The target is a DUF1638 domain-containing protein from Alphaproteobacteria.

Target sequence: MTRSQTVKTGDVKTGDARTGDVKTGDARTGDVKTGDIKTGDYTPGGLTLLACGALAHEILAITSQFPDGMVDLTCLPASWHNHPEKIVPGLARKVASLRRKGRQIAVIYGDCGTGGEIDAFLEREGLTRIPGPHCYEMFLGTAEFDAEMEDQIGTFFLTDYMVRHFERIVMQGMGLRAYPQLRDMYFGNYTRALYIAQTDDEGLRQKARRAADELGLTYDYRFTGYGAFPDFVADAITASTSQTSQQKQRR

Starting minibinder sequence: MRIREIDSELVRRLYDLVIEALGERIERQLKKNGNEEILDEVKEYVKNSRWLSHQFIPYIYYILKLLR

A model of the two together, with the target as the first chain:
């Protein structure tokens, strides 16, 4: 998806930038392909996780541990981090659509650059989201994240998503390929890149080290797995199942 | 900052301020280094680099936590 330098002779580079954030190729839905459209997709009473596409790989890995149809995933574009003003309107449209289908909803978003507007929206809608202000803390845990901030100011944070898309989002997207002199203007006050890794993948570790080298930063690595996400998903499934059973018994 | 929910508007203002301050610093450095001819294009890169603001989220929330 990312760079043409790998092997894509003759391929159009621009197409990868348009669709790579969500991994669906279908911008209309924002859905990540969870596979079980027959049992979980839009069945009334079931649970949908509504999340940022930057977390799709991690959430799908978590949901694959549950029976087909027990929970599905709907993503909004990760590229909306460049346009955070789109996020709340997009959440509003998707929440309305899912509610019309009788779906229960759990939200997986941090602040994501909205300055708290996601939380204000969720409060108005009576919805909850995964706790925490941002994914870095959600992966590391609050105590370890606070320790990292106390230990070294000037950290540039990477996740599996940012490592996979580093060339597109950072090197090309911030103009560093066009104007290499921008690097020190952007990052001259940074000291290290911290790769907070969801997966234990040697290819991603090598890419993260190269990303740190591109920015002139030292490289630190922390494998966290999925942090707070598995417990949140499991709790959301349990709550949705209990709610459905209670409503049916009251009838 | 001891006021819980007013922090969301403050966080947004801090985002905008940090992005503006970064853009102003880059502009000064480009002018100082004699690179004024690329200034308009670089300003556009900075305005469209809200992913960079994602790197400021941890610092903004960390600072707000310390002020409590």
């Amino acid at each position: 998806m990312t760079r043409s330098q790998t092997v894509k002779t003759g391929d159009v580079k621009t197409g990868d930038a348009r669709t790579g954030d969500v991994k669906t190729g279908d911008a209309r839905t924002g859905d990540v392909k969870t596979g079980d459209i027959k049992t979980g997709d839009y069945t009334p009473g079931g649970l949908t996780l509504l999340a940022c596409g930057a977390l799709a790989h991690e959430i799908l890995a978590i949901t694959s541990q549950f029976p087909d149809g027990m929970v599905d995933l709907t993503c909004l574009p990760a590229s909306w981090h460049n346009h955070p003003e789109k996020i709340v309107p997009g959440l509003a449209r998707k929440v309305a659509s899912l509610r019309r289908k009788g779906r229960q909803i759990a939200v997986i978003y941090g602040d994501c650059g909205t300055g708290g507007e996601i939380d204000a929206f969720l409060e108005r809608e009576g919805l909850t989201r995964i706790p925490g202000p941002h994914c870095y803390e959600m992966f590391l845990g609050t105590a370890e994240f606070d320790a990292e901030m106390e230990d070294q100011i000037g950290t540039f944070f990477l996740t599996d998503y940012m490592v996979r898309h580093f060339e597109r989002i950072v090197m090309q997207g911030m103009g560093l390929r066009a104007y290499p002199q921008l690097r020190d203007m952007y990052f001259g006050n940074y000291t290290r890149a911290l790769y907070i890794a969801q997966t234990d993948d040697e290819g991603l570790r090598q890419k993260a080290r190269r990303a740190a080298d591109e920015l002139g930063l030292t490289y630190d690595y922390r494998f966290t797995g999925y942090g707070a996400f598995p417990d949140f998903v499991a709790d959301a499934i349990t709550a949705s199942t209990s709610q459905t059973s209670q409503q049916k018994q009251r009838r | 900052m001891r006021i819980r929910e007013i922090d969301s508007e403050l966080v947004r203002r801090l985002y905008d301020l940090v992005i503006e301050a970064l853009g102003e610093r880059i502009e000064r450095q480009l002018k100082k280094n004699g690179n004024e001819e690329i200034l308009d294009e670089v300003k556009e890169y900075v305005k469209n680099s809200r992913w960079l603001s994602h790197q400021f989220i941890p610092y903004i929330y960390y600072i707000l936590k310390l002020l409590r």

All structures and binding effects described here are computational predictions, and none was measured experimentally.

The I57L+Y59L mutant scores about level with the starting design, which remains the reference. In binder helix 3, L57 still touches target C112 but no longer G113 or H134. L59 keeps target M149 and adds I153, giving up F157 and the tyrosine's hydrogen bonds to the backbone of G154 and T155. Those bonds appear dispensable, perhaps because new nonpolar contact compensates.

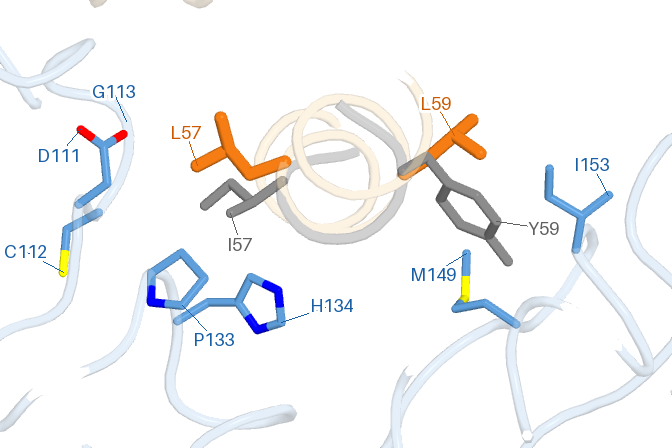
I57L+Y59L near target C112, H134, M149 and I153, with old side chains in gray, new ones in orange and target residues in blue. The close-ups each come from a single predicted structure, whose polar contacts are dashed; the text goes by what most predictions agree on, which may be fewer bonds.

I38L+E41W, in helix 2, is predicted to weaken binding. L38 still meets target Y179, but W41 lies against M174 and G175, abandoning the glutamate's hydrogen bond to Y179. Binder V42 and Y45 also lose Y179, suggesting that the bulky indole disturbs the helix's fit around this tyrosine.

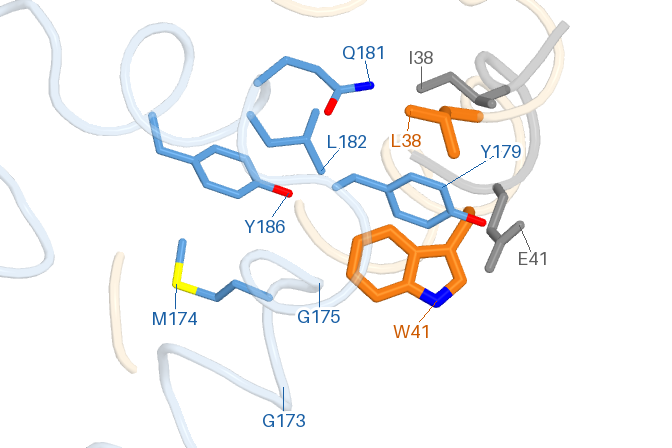
I38L+E41W beside target M174, G175 and Y179.

With L52E+P58I, computed binding goes down sharply, and the binder cannot be placed reliably. In the reference, L52 sits against target M174, Y186 and F187, a poor environment for a carboxylate. P58 fits among target H134, Y136, F145 and F157, where a branched side chain may be too large. Either swap could be responsible.

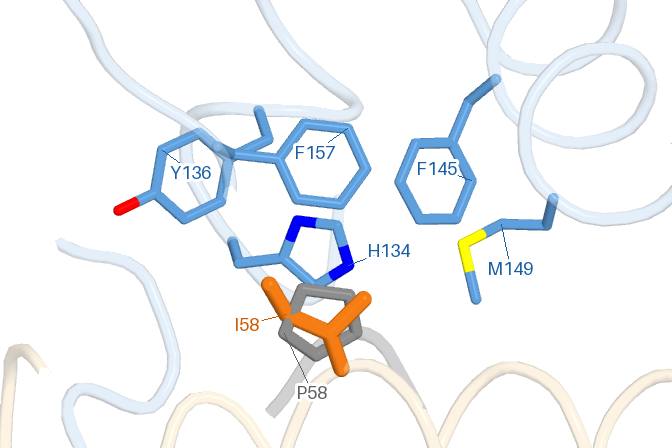
P58I with target H134, Y136, F145 and F157.

V11Y+I38L is expected to hurt. On helix 1, Y11 retains the valine's contact with target G115 and reaches D111, while L38 stays on target Y179. Elsewhere, binder V42 loses Y179, and the backbone of binder W51 loses its hydrogen bond to target N82. These losses may outweigh the ring's added reach.

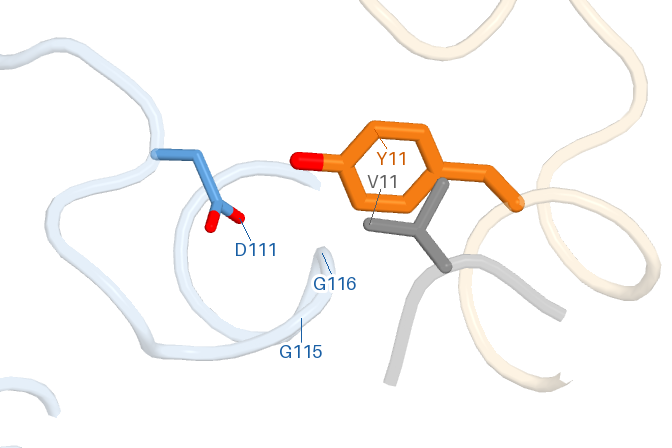
V11Y next to target D111, G115 and G116.

The R12L+L30G+I38L mutant scores far below the reference and yields no dependable model of the complex. Leucine cannot reproduce the salt bridge from binder R12 to target E117. Glycine removes the side chain that rested on target M185 and may also loosen helix 1. The contribution of I38L, beside target Y179, cannot be separated from these.

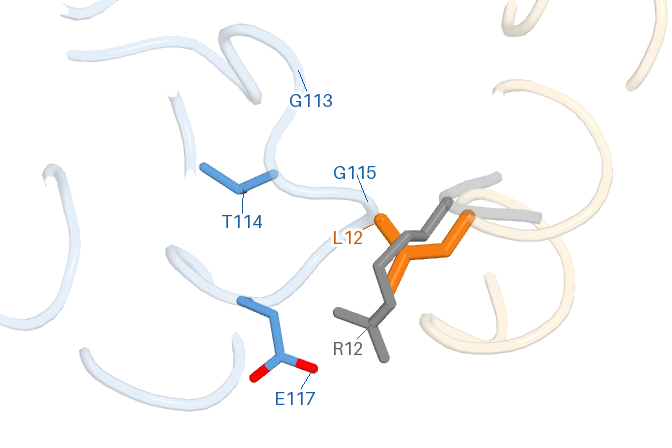
R12L with target G113, G115 and E117.

L30Q+N35E+V42A is predicted to destabilize the complex severely, leaving its arrangement uncertain. In the reference, L30 contacts target M185, V42 contacts Y179 and L182, and N35 only grazes Q181. Making one hydrophobic residue polar and shortening another plausibly erodes the binder's hold on this largely nonpolar patch.

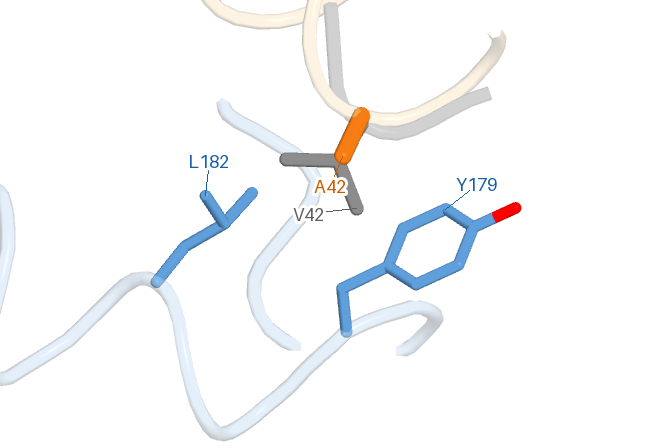
V42A beside target Y179 and L182.

For Q29N+R50Y, computed binding goes up, and this mutant becomes the reference. N29 touches target M185 as the glutamine did. At the start of helix 3, R50 lay against target N82 and P84, with a backbone hydrogen bond to N82, whereas Y50 settles against H81, M162 and I169. An aromatic ring probably suits these less polar neighbors, although the swaps are not tested apart. The binder also shifts, with R12 gaining a hydrogen bond to the backbone of target G115 and L30 leaving M185.

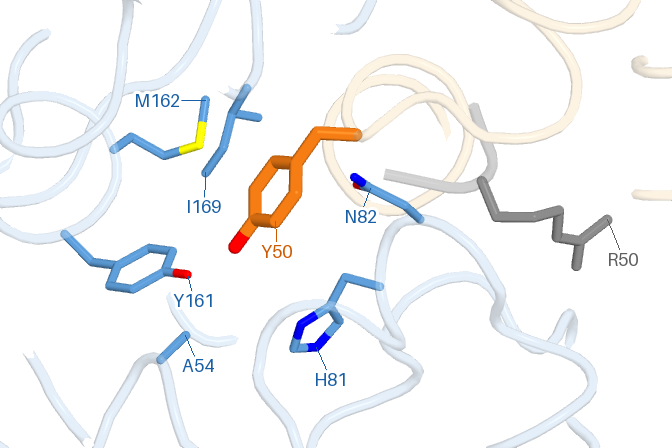
R50Y near target H81, N82, M162 and I169, with the old binder superimposed on the new pose.

N29L+Q55N+Y61F is predicted to weaken binding. L29 remains on target M185. The shorter N55 keeps target F156 and a hydrogen bond to the F157 backbone, but loses the glutamine's bond to Y136. F61 preserves ring contact with target D111 and P133, yet has no hydroxyl to offer D111. These polar losses in helix 3 are a likely cost.

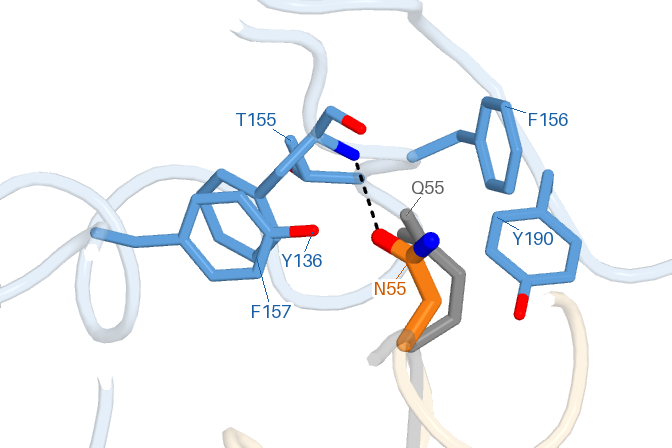
Q55N among target Y136, F156 and F157.

The H54N+Q55M+P58G mutant also scores below the reference, with the binder repositioned. N54 hydrogen-bonds to target Y136 but gives up the histidine's bond to H81. M55 exchanges hydrogen bonds to target Y136 and F157 for nonpolar contact with M174, F187 and Y190. G58 makes no lasting contact where proline met target H134, Y136 and F157. The extra hydrophobic contact seems insufficient to offset lost bonds and a more flexible helix.

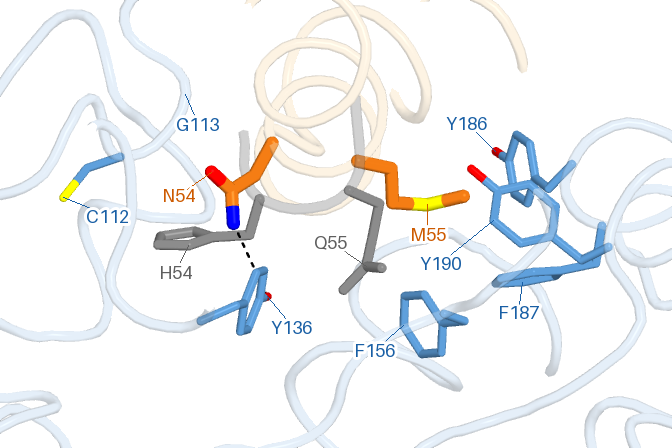
H54N+Q55M with target Y136, F156, F187 and Y190.

I3F+K65R leaves computed binding essentially unchanged and is not carried forward. Near the binder's N-terminus, F3 reaches target D119, R129, G132 and P133, where isoleucine had no persistent partner, but this brings no evident benefit. R65 preserves the lysine's salt bridges to target E137 and D146, so either positive side chain appears to suit this acidic pair.

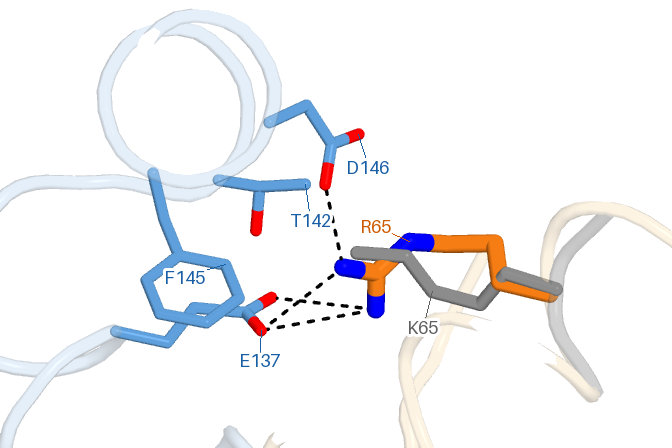
K65R with target E137 and D146.

R25K+Q55H+Y59H is expected neither to help nor to hurt appreciably, so the reference stands. K25, like the arginine, only brushes target M185. H55 keeps target F156 without the glutamine's hydrogen bonds, showing that these can be lost in some combinations. H59 retains much of the tyrosine's role, touching target M149, I153 and F157 and hydrogen-bonding to the backbone of I153 and T155.

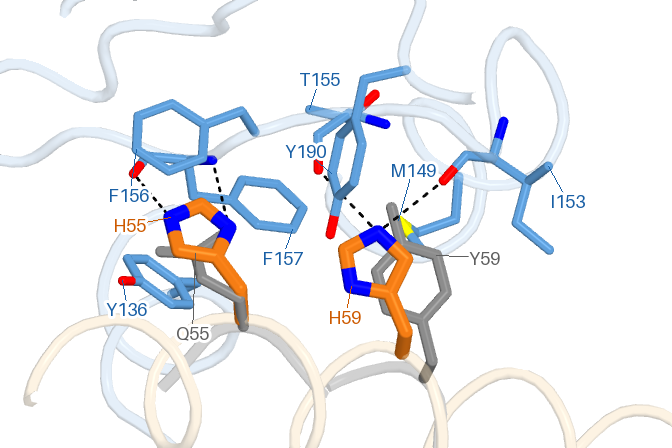
Q55H+Y59H near target M149, I153, T155, F156 and F157.

Y45R+W51A+P58A is predicted to strengthen binding and becomes the new reference. R45 keeps the tyrosine's contacts with target M174 and G175, loses Y179, and adds hydrogen bonds to the backbone of Q172 and G173. A guanidinium group is well suited to backbone carbonyls. W51 had touched target M174 and Y186 and hydrogen-bonded to Y190, while A51 sits against F156 and M162. A58 retains target H134 and Y136, though not F157. The alanines may let helix 3 seat more comfortably, but the gain belongs to the three swaps together.

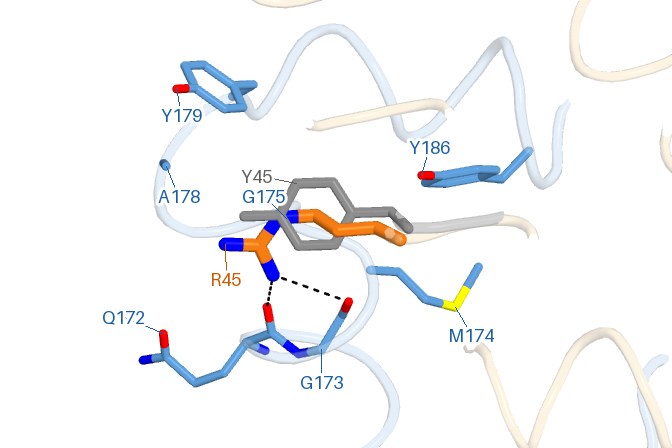
Y45R beside target Q172, G173, M174, G175 and Y179.

With S8Y+I26V, computed binding goes down. In helix 1, Y8 contacts target D119 instead of G115, and the shorter V26 no longer reaches target M185 or Y186. The backbones of binder S49 and Y50 also lose hydrogen bonds to target N82. Added bulk at one end of the helix and reduced bulk toward the other may unsettle its fit.

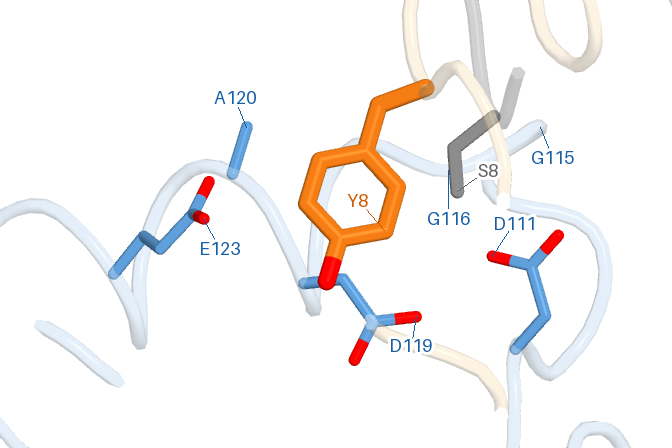
S8Y near target G115, G116 and D119.

H54Y+Q55Y is predicted to destabilize the complex greatly. Y54 still touches target H81 and Y136 and adds C135, but the hydrogen bond to H81 disappears. Y55 keeps target F156 and Y190 while bonding to the backbone of I153 instead of T155 and F157. Adjacent tyrosines may be too large here, although the many surviving contacts leave the size of the drop unexplained.

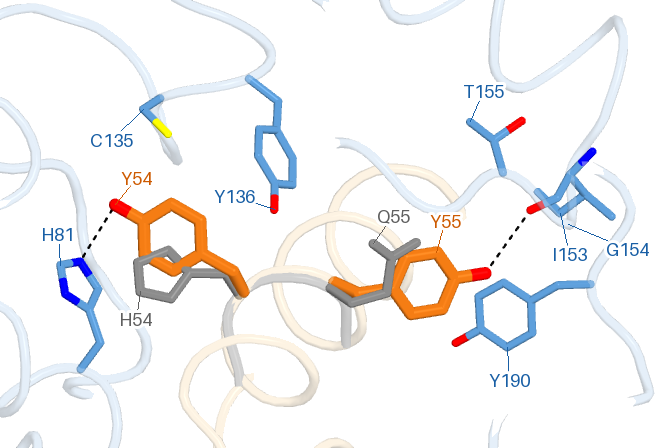
H54Y+Q55Y among target H81, Y136, I153, T155 and Y190.

R2E+Y61S is expected to hurt. Binder position 2 has no regular target partner as either residue. S61 only skims target P133 and H134, which the tyrosine ring covered, and loses the hydrogen bond to D111. That makes Y61S the likelier cause, though an indirect effect of the charge reversal remains possible.

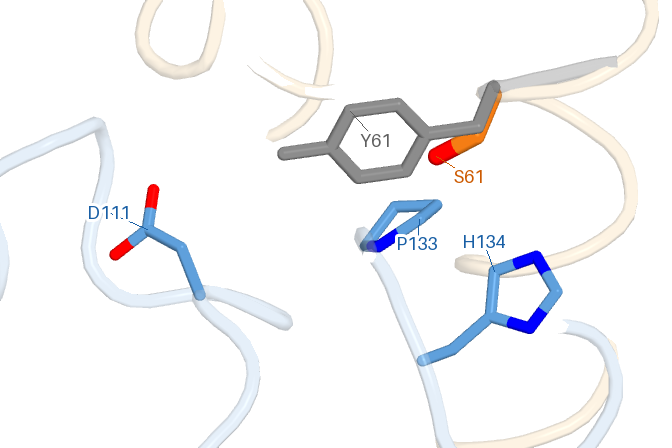
Y61S with target D111, P133 and H134.

The I38V+R45F+S53D mutant scores far below the reference. V38 stays on target Y179. F45 lies along target G173, M174, G175 and Y179 but cannot make the arginine's backbone hydrogen bonds. D53, like the serine, has only marginal contact with target H81 and N82, though it brings a negative charge close by. Binder S49 also loses its backbone bond to N82, and A51 loses target M162. Since an earlier reference accommodates tyrosine at position 45, the aromatic ring alone may not explain so large a fall.

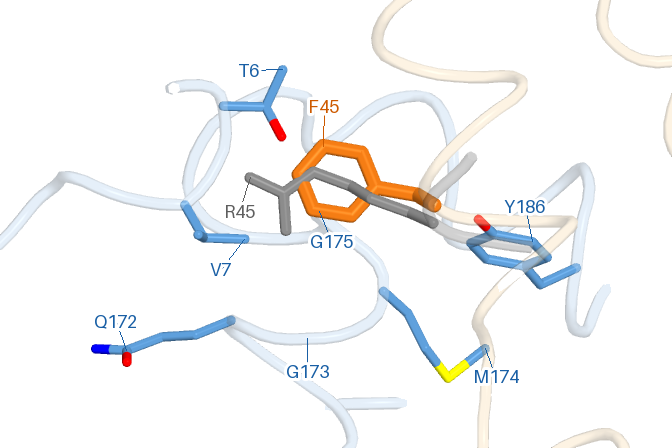
R45F beside target Q172, G173, M174 and G175.

The best design overall carries Q29N+Y45R+R50Y+W51A+P58A. It scores far above the starting design, and its interface is predicted with confidence.

Final sequence: MRIREIDSELVRRLYDLVIEALGERIERNLKKNGNEEILDEVKERVKNSYALSHQFIAYIYYILKLLR

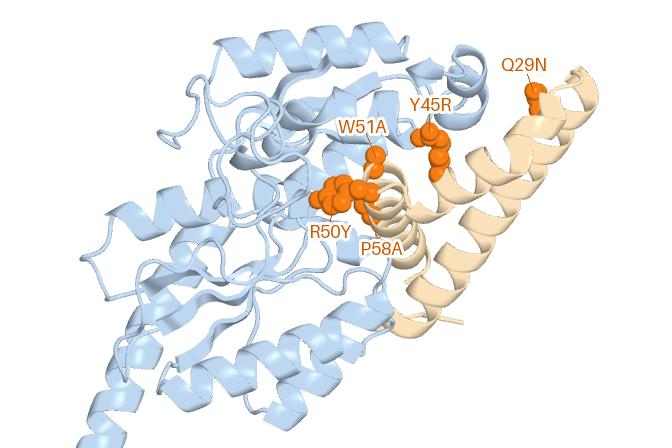
The whole final complex, with the target in pale blue, the binder in pale orange and side chains that differ from the start as orange spheres.

The predictions favor a binder whose helix 3 carries most of the interface, with side chains matched in size to each site. Because swaps are tested in groups, individual preferences are inferences. Position 50 suits tyrosine against target H81, M162 and I169, and position 52 suits leucine against M174 and Y186. Alanine serves at 51 and 58. Histidine is favored at 54 for its hydrogen bond to target H81, and glutamine at 55 for the backbone of T155 and F157, although histidine is tolerated there. Position 59 accepts tyrosine, leucine or histidine beside target M149. Position 61 favors tyrosine, with its ring on target P133 and its hydroxyl on D111, and position 65 takes lysine or arginine for E137 and D146.

On the other helices, the predictions favor R45 bonding to the backbone of target Q172 and G173, E41 bonding to Y179, and R12 near the G113 loop. Aliphatic side chains at binder positions 26, 30, 38 and 42 cover target Y179, L182, M185 and Y186. The predictions argue against shrinking these side chains or making them polar, placing a charge at 52, using glycine or isoleucine at 58, and adding large aromatics at 8, 11, 41, or 54 and 55 together.